# Mutating a nanobody against a DUF3368 domain-containing protein

The target is a DUF3368 domain-containing protein from an unclassified Synechococcus.

Target sequence: MPVMIDYDKLHGKLSMSKLLSIEPAPLRKLLKAGLRRGASPQELNVVIVDQFKWSPDSEEARRLLGHLKDIGWLVFEQERWKTHF

Starting nanobody (VHH), numbered sequentially along the chain: QVQLVESGGGLVQVGGSLRLSCVVSGSIPSPYLIGWYRQAPGKRREMVADITSSGYTYYAGSVKGRFTISRDNAKKTSYLQMNNVKPEDTGVYYCRLGGRDDYWGQGTQVTVSS

Predicted complex (target, then binder):
Amino acid sequence: MPVMIDYDKLHGKLSMSKLLSIEPAPLRKLLKAGLRRGASPQELNVVIVDQFKWSPDSEEARRLLGHLKDIGWLVFEQERWKTHF
Amino acid sequence: QVQLVESGGGLVQVGGSLRLSCVVSGSIPSPYLIGWYRQAPGKRREMVADITSSGYTYYAGSVKGRFTISRDNAKKTSYLQMNNVKPEDTGVYYCRLGGRDDYWGQGTQVTVSS
Repeated sequence: MPVMIDYDKLHGKLSMSKLLSIEPAPLRKLLKAGLRRGASPQELNVVIVDQFKWSPDSEEARRLLGHLKDIGWLVFEQERWKTHF
Repeated sequence: QVQLVESGGGLVQVGGSLRLSCVVSGSIPSPYLIGWYRQAPGKRREMVADITSSGYTYYAGSVKGRFTISRDNAKKTSYLQMNNVKPEDTGVYYCRLGGRDDYWGQGTQVTVSS
């Protein structure tokens, strides 16, 4: 039941259609939380704990957020995480 | 434009070591992810390792404990240290700069001989 991320598939340009079909479901929820006004660090941590069952400080969480940031899908600006297409 | 150039490939004996380098140049986004992939003849390209700009690493199970990925952000270079190589490590090794646009190098051949 652990969340499994296929990092090999997390590249390229993000679109609404790609976001809505992305696997696994916890990752879709994370990226959705960054839409519109974005998610505060606290709001994003809730998604990580509730959906992934990871501590926000875990190696797993840090790796995922680092990867998403490096590929430009998730950006931290104005104290909020925002999903960028 | 982003360019990636791999180097350091060649012939290596089973159990030996080899160090690959990937130099990234051009209009590089910041931050950026660097990955190493390999492809044997007639097989799909597979991920070997990647490293985030903050230094977090990931390895395919087949290379974990034998290969080490690193990067030097000042030199815009990634290294793949291959230790205790096996015949199944033979293939063309590519570096990839992941992002909104994918960039790949031309590849460097690694051949493991007995």

All structures and outcomes here are computed predictions, and none has been tested by experiment.

## Step 1: R100I

The binder's R100, in CDR3, forms a backbone-to-backbone hydrogen bond with the target's K13. It also hydrogen-bonds to the backbones of target G72, H84 and F85, and rests against F85. In silico, R100I should lower affinity for the target.

The mutant cannot be placed reliably on the target. Isoleucine has neither the reach nor the side-chain hydrogen-bond donors of arginine, which may explain the loss. The starting design remains the running best.

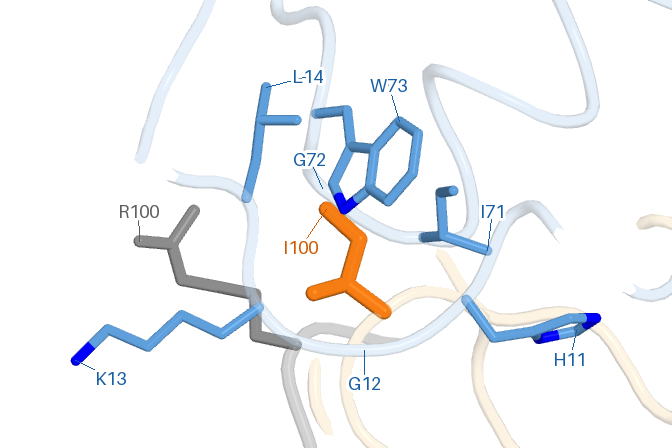
R100I overlaid on the earlier design's pose near target K13 and G72, with the old side chain gray, the new one orange and target residues blue. Throughout, dashed lines are the polar contacts of just the one model drawn; the text goes by what most predictions agree on, which may be fewer bonds.

## Step 2: L33V and Y56T

Binder L33, in CDR1, lies against the target's helical residues H67 and I71, while Y56, in CDR2, lies against target R62. Let's talk about shrinking both side chains. The pair is predicted to help binding.

V33 contacts H67 and D70, and T56 only grazes R62 and R63. Elsewhere, binder T52 meets target G66, R96 hydrogen-bonds to the backbone of target D8, and D102 meets target H11, while R100 leaves F85. Smaller side chains may let the nanobody settle closer to the helix, although this step cannot separate their contributions. Both mutations enter the running best.

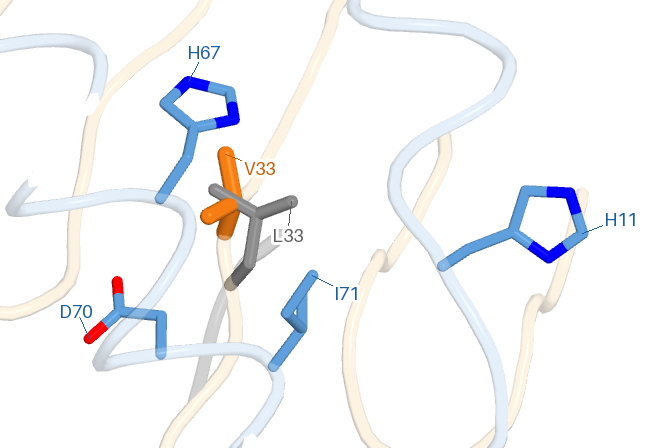
L33V with target H11, H67, D70 and I71.

## Step 3: P31V, Y32V and T52W

In CDR1, P31 rests on the target's D70 and Y32 just brushes it. In CDR2, T52 sits against target G66. The form of the binder carrying P31V, Y32V and T52W is expected to grip the target far less tightly.

No dependable complex emerges. Because glycine has no side chain, T52 lies close to the helix backbone, where tryptophan may not fit. The CDR1 changes could also contribute, and none of the three is kept.

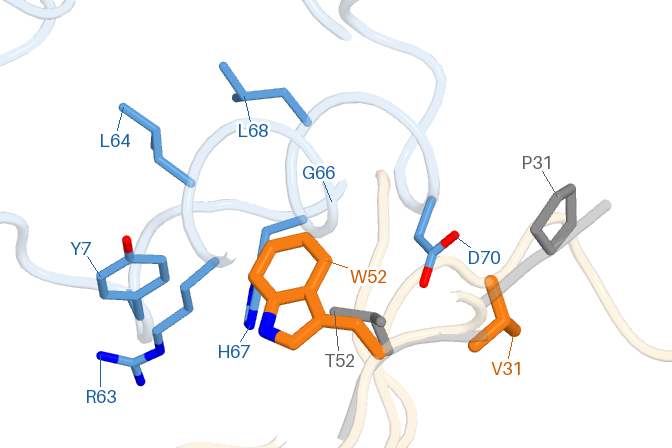
T52W and P31V overlaid on the earlier design's pose, near target G66, H67 and D70.

## Step 4: T52K

This time only binder T52, the neighbor of target G66, changes. Here is the call for T52K: predicted binding is sharply down.

The binding mode becomes uncertain. A long, positive lysine is probably a poor substitute for a compact threonine in this close approach, especially with the target's R63 nearby. T52 stays.

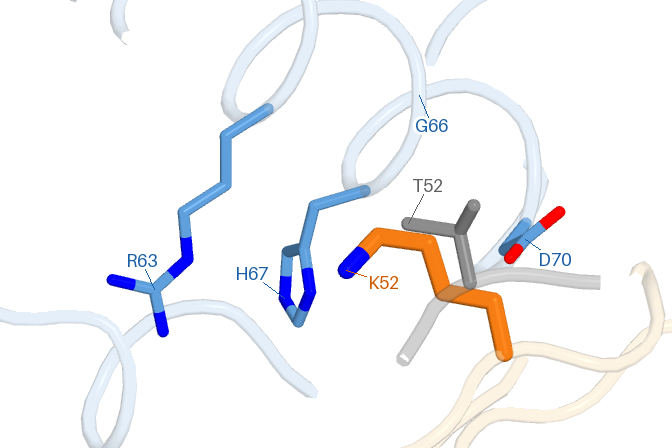
T52K with target R63, G66, H67 and D70.

## Step 5: D50K, T52D and D102Q

Binder D50, in CDR2, forms a salt bridge with target R63 and both touches and hydrogen-bonds to H67. T52 contacts target G66, and D102, in CDR3, contacts target H11. In silico, these three mutations should greatly lower affinity.

The prediction finds no convincing placement. D50K is a natural suspect because it puts a positive charge opposite R63, but it is not tested separately. The running best is unchanged.

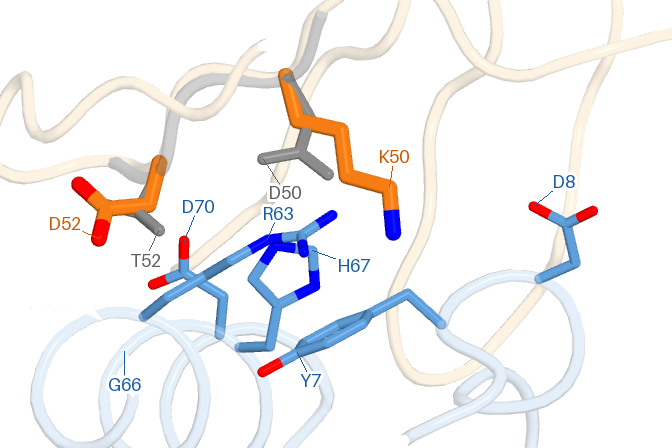
T52D and D50K overlaid on the earlier design's pose, near target R63, G66 and H67.

## Step 6: G98W

Binder G98, in CDR3, makes only glancing contact with target I71. Let's talk about G98W, which swaps the smallest residue for the largest. It is predicted to hurt binding badly.

With no trustworthy pose, there are no new contacts to interpret. In this sequence, the loop may struggle to accommodate the ring or the loss of glycine's flexibility. The mutation is set aside.

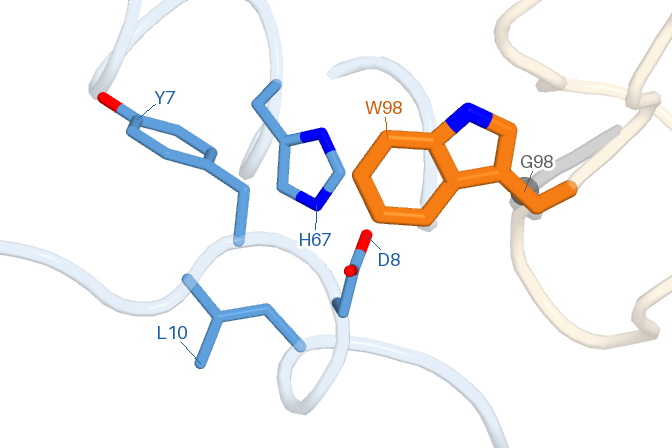
G98W with target Y7, D8, L10 and H67.

## Step 7: D50Y and Y58N

Both of these CDR2 residues engage the target's R63: D50 through its salt bridge and Y58 by lying against it. D50 also bonds to target H67. The D50Y, Y58N form of the binder is modelled as gripping the target much less tightly.

Its position on the target is unresolved. An arginine pairs well with a carboxylate and with an aromatic face, and removing both from their places probably costs R63 its support. D50 and Y58 are retained.

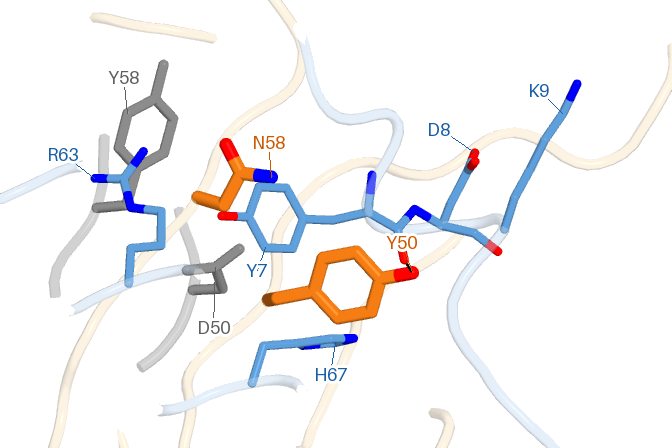
D50Y and Y58N with target Y7, D8, R63 and H67.

## Step 8: P31A

Binder P31 sits against target D70. Here is the call for P31A: computed binding is down.

A31 still touches D70, so the contacts do not explain the decline. Proline restricts the backbone and may help shape CDR1 in this sequence. The running best keeps P31.

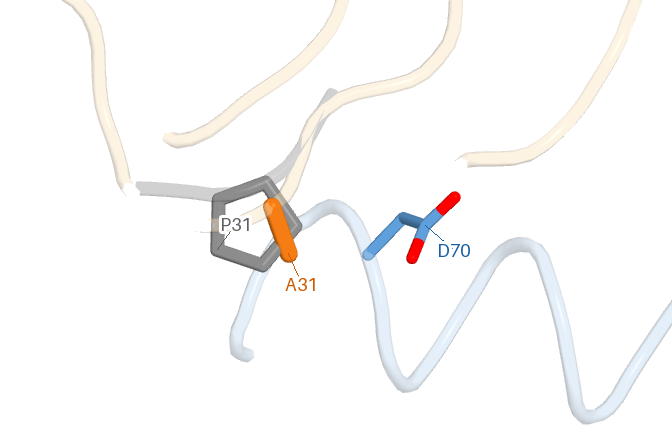
P31A with target D70.

## Step 9: P31A, T56Y and D102T

Binder P31 contacts target D70, T56 skims R62 and R63, and D102 contacts H11. In silico, the combination of P31A, T56Y and D102T should substantially lower affinity.

No reliable arrangement of the two proteins appears. P31A is already unfavorable alone, and the restored tyrosine or the new threonine may add to the cost. All three are dropped.

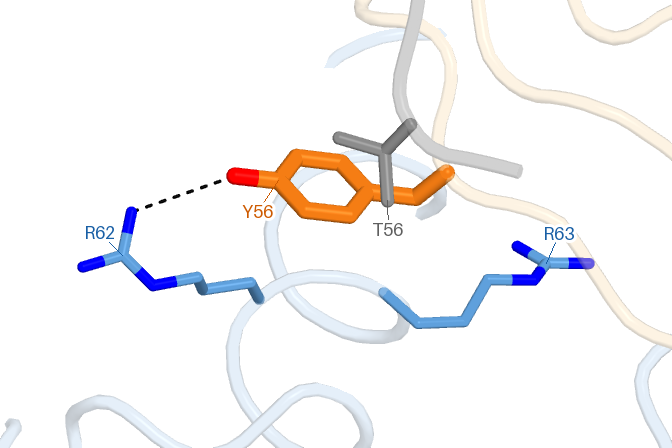
T56Y with target R62 and R63.

## Step 10: P31A, S54D and G98W

Binder P31 rests on target D70, S54 in CDR2 has no consistent target contact, and G98 lightly touches target I71. Let's talk about changing all three together. The combination is predicted to help binding.

W98 hydrogen-bonds to the backbone of target L10 and lies against H11 and H67, bridging a loop and a helix. Tryptophan suits such a site because it offers both a broad ring and a hydrogen-bond donor. A31 keeps the D70 contact, and D54 has no steady partner in this structure.

Notice that P31A and G98W are each unfavorable alone. Their effects evidently depend on each other or on S54D, and the contacts do not reveal how. All three join the running best.

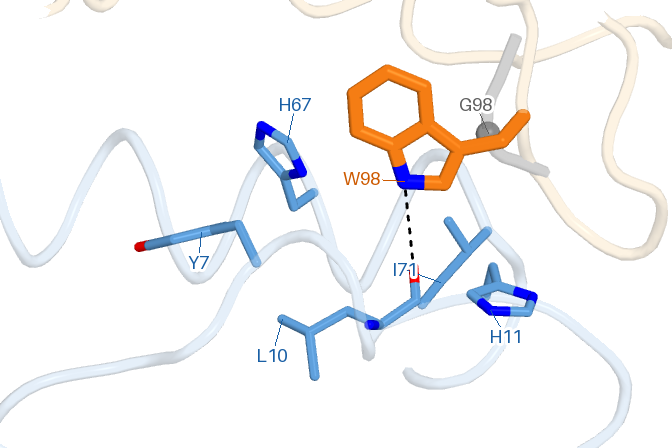
G98W with target Y7, L10, H11, H67 and I71.

## Step 11: D102V

In the running best, binder D102 only grazes target H11. The D102V form of the binder is expected to grip the target more tightly.

V102 makes fuller contact with H11. A small nonpolar side chain can plausibly cover the histidine ring without the cost of stripping water from a carboxylate. The gain comes even though binder R96 loses a salt bridge with target D8. V102 is carried forward.

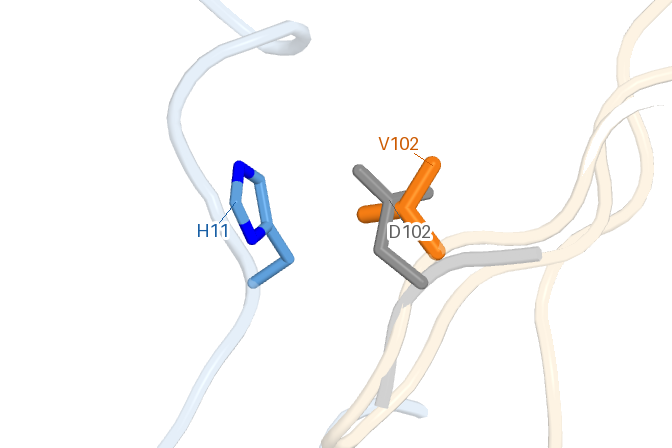
D102V with target H11.

## Step 12: R96N and G99I

In CDR3, R96 hydrogen-bonds to the backbone of target D8, and G99 makes a backbone-to-backbone hydrogen bond with target G12. Here is the call for R96N with G99I: predicted binding is far down.

The complex is no longer modelled with confidence. Asparagine may be too short to reach D8, and branched isoleucine may prevent the close backbone pairing that glycine allows. Either could be responsible, and neither is kept.

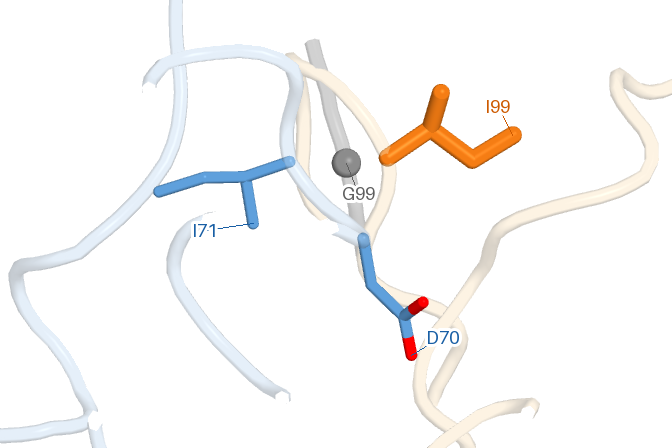
G99I overlaid on the earlier design's pose, near target D70 and I71.

## Step 13: V33L and R100D

Binder V33 contacts target H67 and D70. R100 now pairs its backbone with target G12 and lies along K13. In silico, V33L with R100D should markedly lower affinity.

L33 keeps the same neighbors, but D100 scarcely reaches G12. Binder A31 loses D70, D50 loses its hydrogen bond to H67, and T52 loses H67 too. Binder Y58 gains a contact with target E59 and the R96 salt bridge to D8 returns, apparently without compensating. Both the loop and helix contacts seem disturbed, and the running best stands.

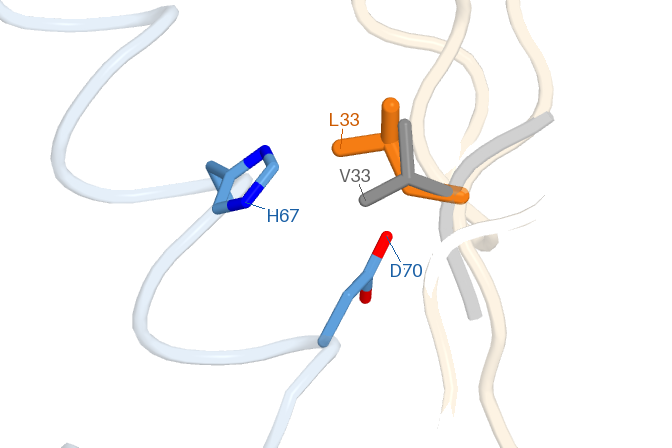
V33L with target H67 and D70.

## Step 14: V33L

Let's talk about V33L by itself, which enlarges the binder side chain facing target H67 and D70. It is predicted to hurt binding severely.

L33 still touches both residues, but D50's hydrogen bond and T52's contact with H67 disappear again. W98 also loses its bond to the backbone of target L10, while R96 regains its salt bridge with D8. Leucine's extra length probably holds neighboring binder residues away from the target. This isolates a preference for valine over leucine, and V33 stays.

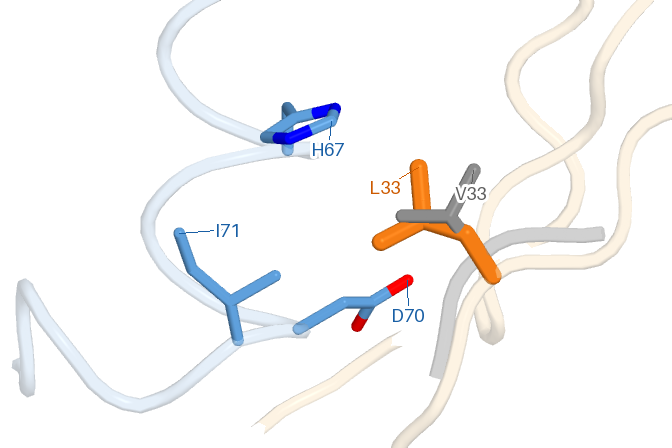
V33L with target H67, D70 and I71.

## Step 15: S53G and D54S

In CDR2, S53 hydrogen-bonds to target D70 through both backbone and side chain. D54 forms a salt bridge with target K69 in the running best. The S53G, D54S form of the binder is computed to grip the target far less tightly.

No well-defined pose remains. The pair removes a hydroxyl suited to D70 and a negative charge suited to K69, which probably loosens this part of the helix contact. Both mutations are discarded.

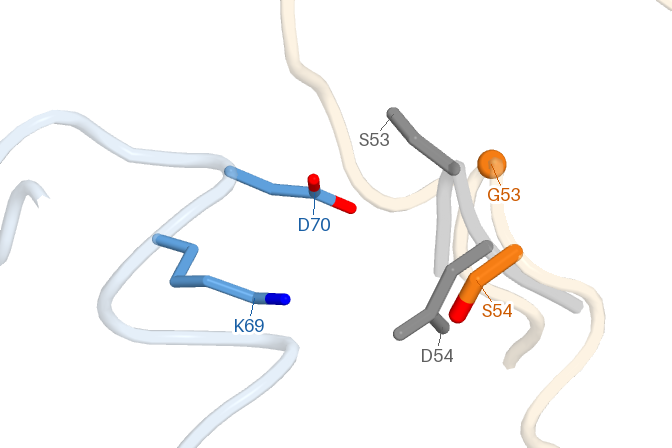
S53G and D54S overlaid on the earlier design's pose, near target K69 and D70.

## Step 16: A31P, V33I and T56Y

Binder A31 touches target D70, V33 touches H67 and D70, and T56 touches R62. Here is the call for A31P, V33I and T56Y: expected binding is down.

Each new residue keeps its predecessor's partners. However, binder T52 loses H67, and W98 loses both L10 and H11. The Y58 contact with E59 and the R96 salt bridge with D8 reappear. The resemblance to V33L suggests that added bulk shifts the interface, though no single mutation can be blamed. The running best is unchanged.

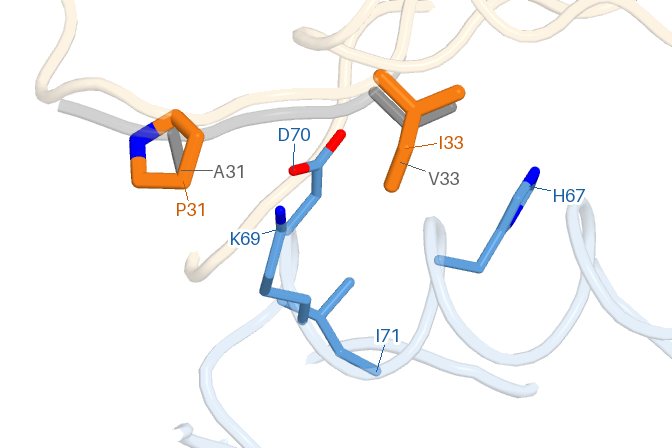
V33I and A31P with target H67, K69, D70 and I71.

## Step 17: V33L, T56Y and R100T

Binder V33 lies against target H67 and D70, T56 lies against R62, and R100 engages G12 and K13. In silico, these mutations together should greatly lower affinity.

The variant has no credible placement. V33L is costly even alone, so the shares of T56Y and R100T remain unknown. None is adopted.

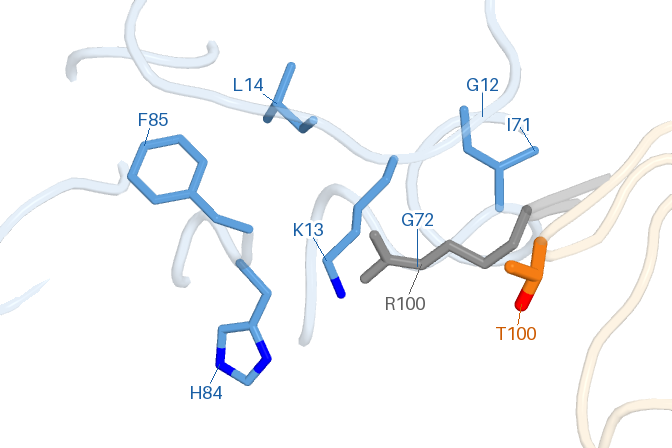
R100T with target G12, K13, H84 and F85.

## The resulting design

The best design overall comes from step 11 and carries P31A, L33V, S54D, Y56T, G98W and D102V. It is predicted to bind far better than the starting nanobody, with a confidently modelled interface.

Final sequence: QVQLVESGGGLVQVGGSLRLSCVVSGSIPSAYVIGWYRQAPGKRREMVADITSDGTTYYAGSVKGRFTISRDNAKKTSYLQMNNVKPEDTGVYYCRLWGRDVYWGQGTQVTVSS

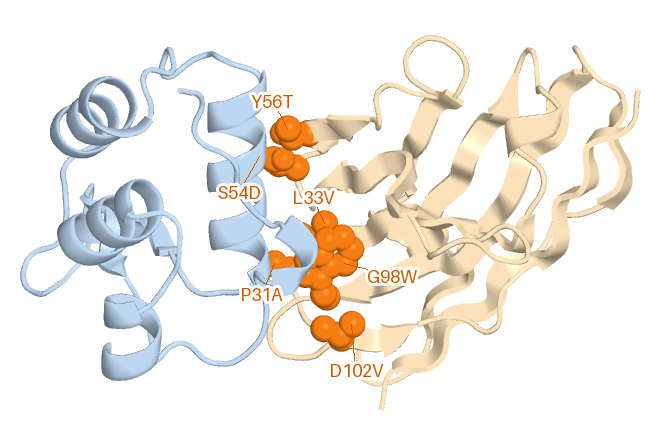
The whole final complex, with the target pale blue, the binder pale orange and side chains that differ from the start as orange spheres.

## What this target wants from a binder

Along the target's helix from E59 to D70, the predictions favor complementary polar groups. Binder D50 pairs with R63 and H67, S53 with D70, D54 with K69, and framework K64 with E59, while aromatic Y58 lies against R63. Between these anchors they favor compact side chains, especially V33 against H67 and D70 and T52 against G66. Small A31 and T56 also suit the final design, though their advantage is seen only in combinations.

Along the target's D8 to K13 stretch, the predictions favor backbone hydrogen bonds and cover for H11. Framework Y37 bonds to D8, and the long R96 reaches its backbone. G99 and R100 pair with G12, and every variant replacing R100 fares worse. Nonpolar V102 and aromatic W98 both contact H11, but W98 is favored only with A31 and D54 present.

The predictions argue against leucine at 33, long or bulky residues at 52, and combinations that remove the partners of R63, K69 or D70. They also give little reason to chase the salt bridge between binder R96 and target D8, which returns in several variants predicted to bind more weakly.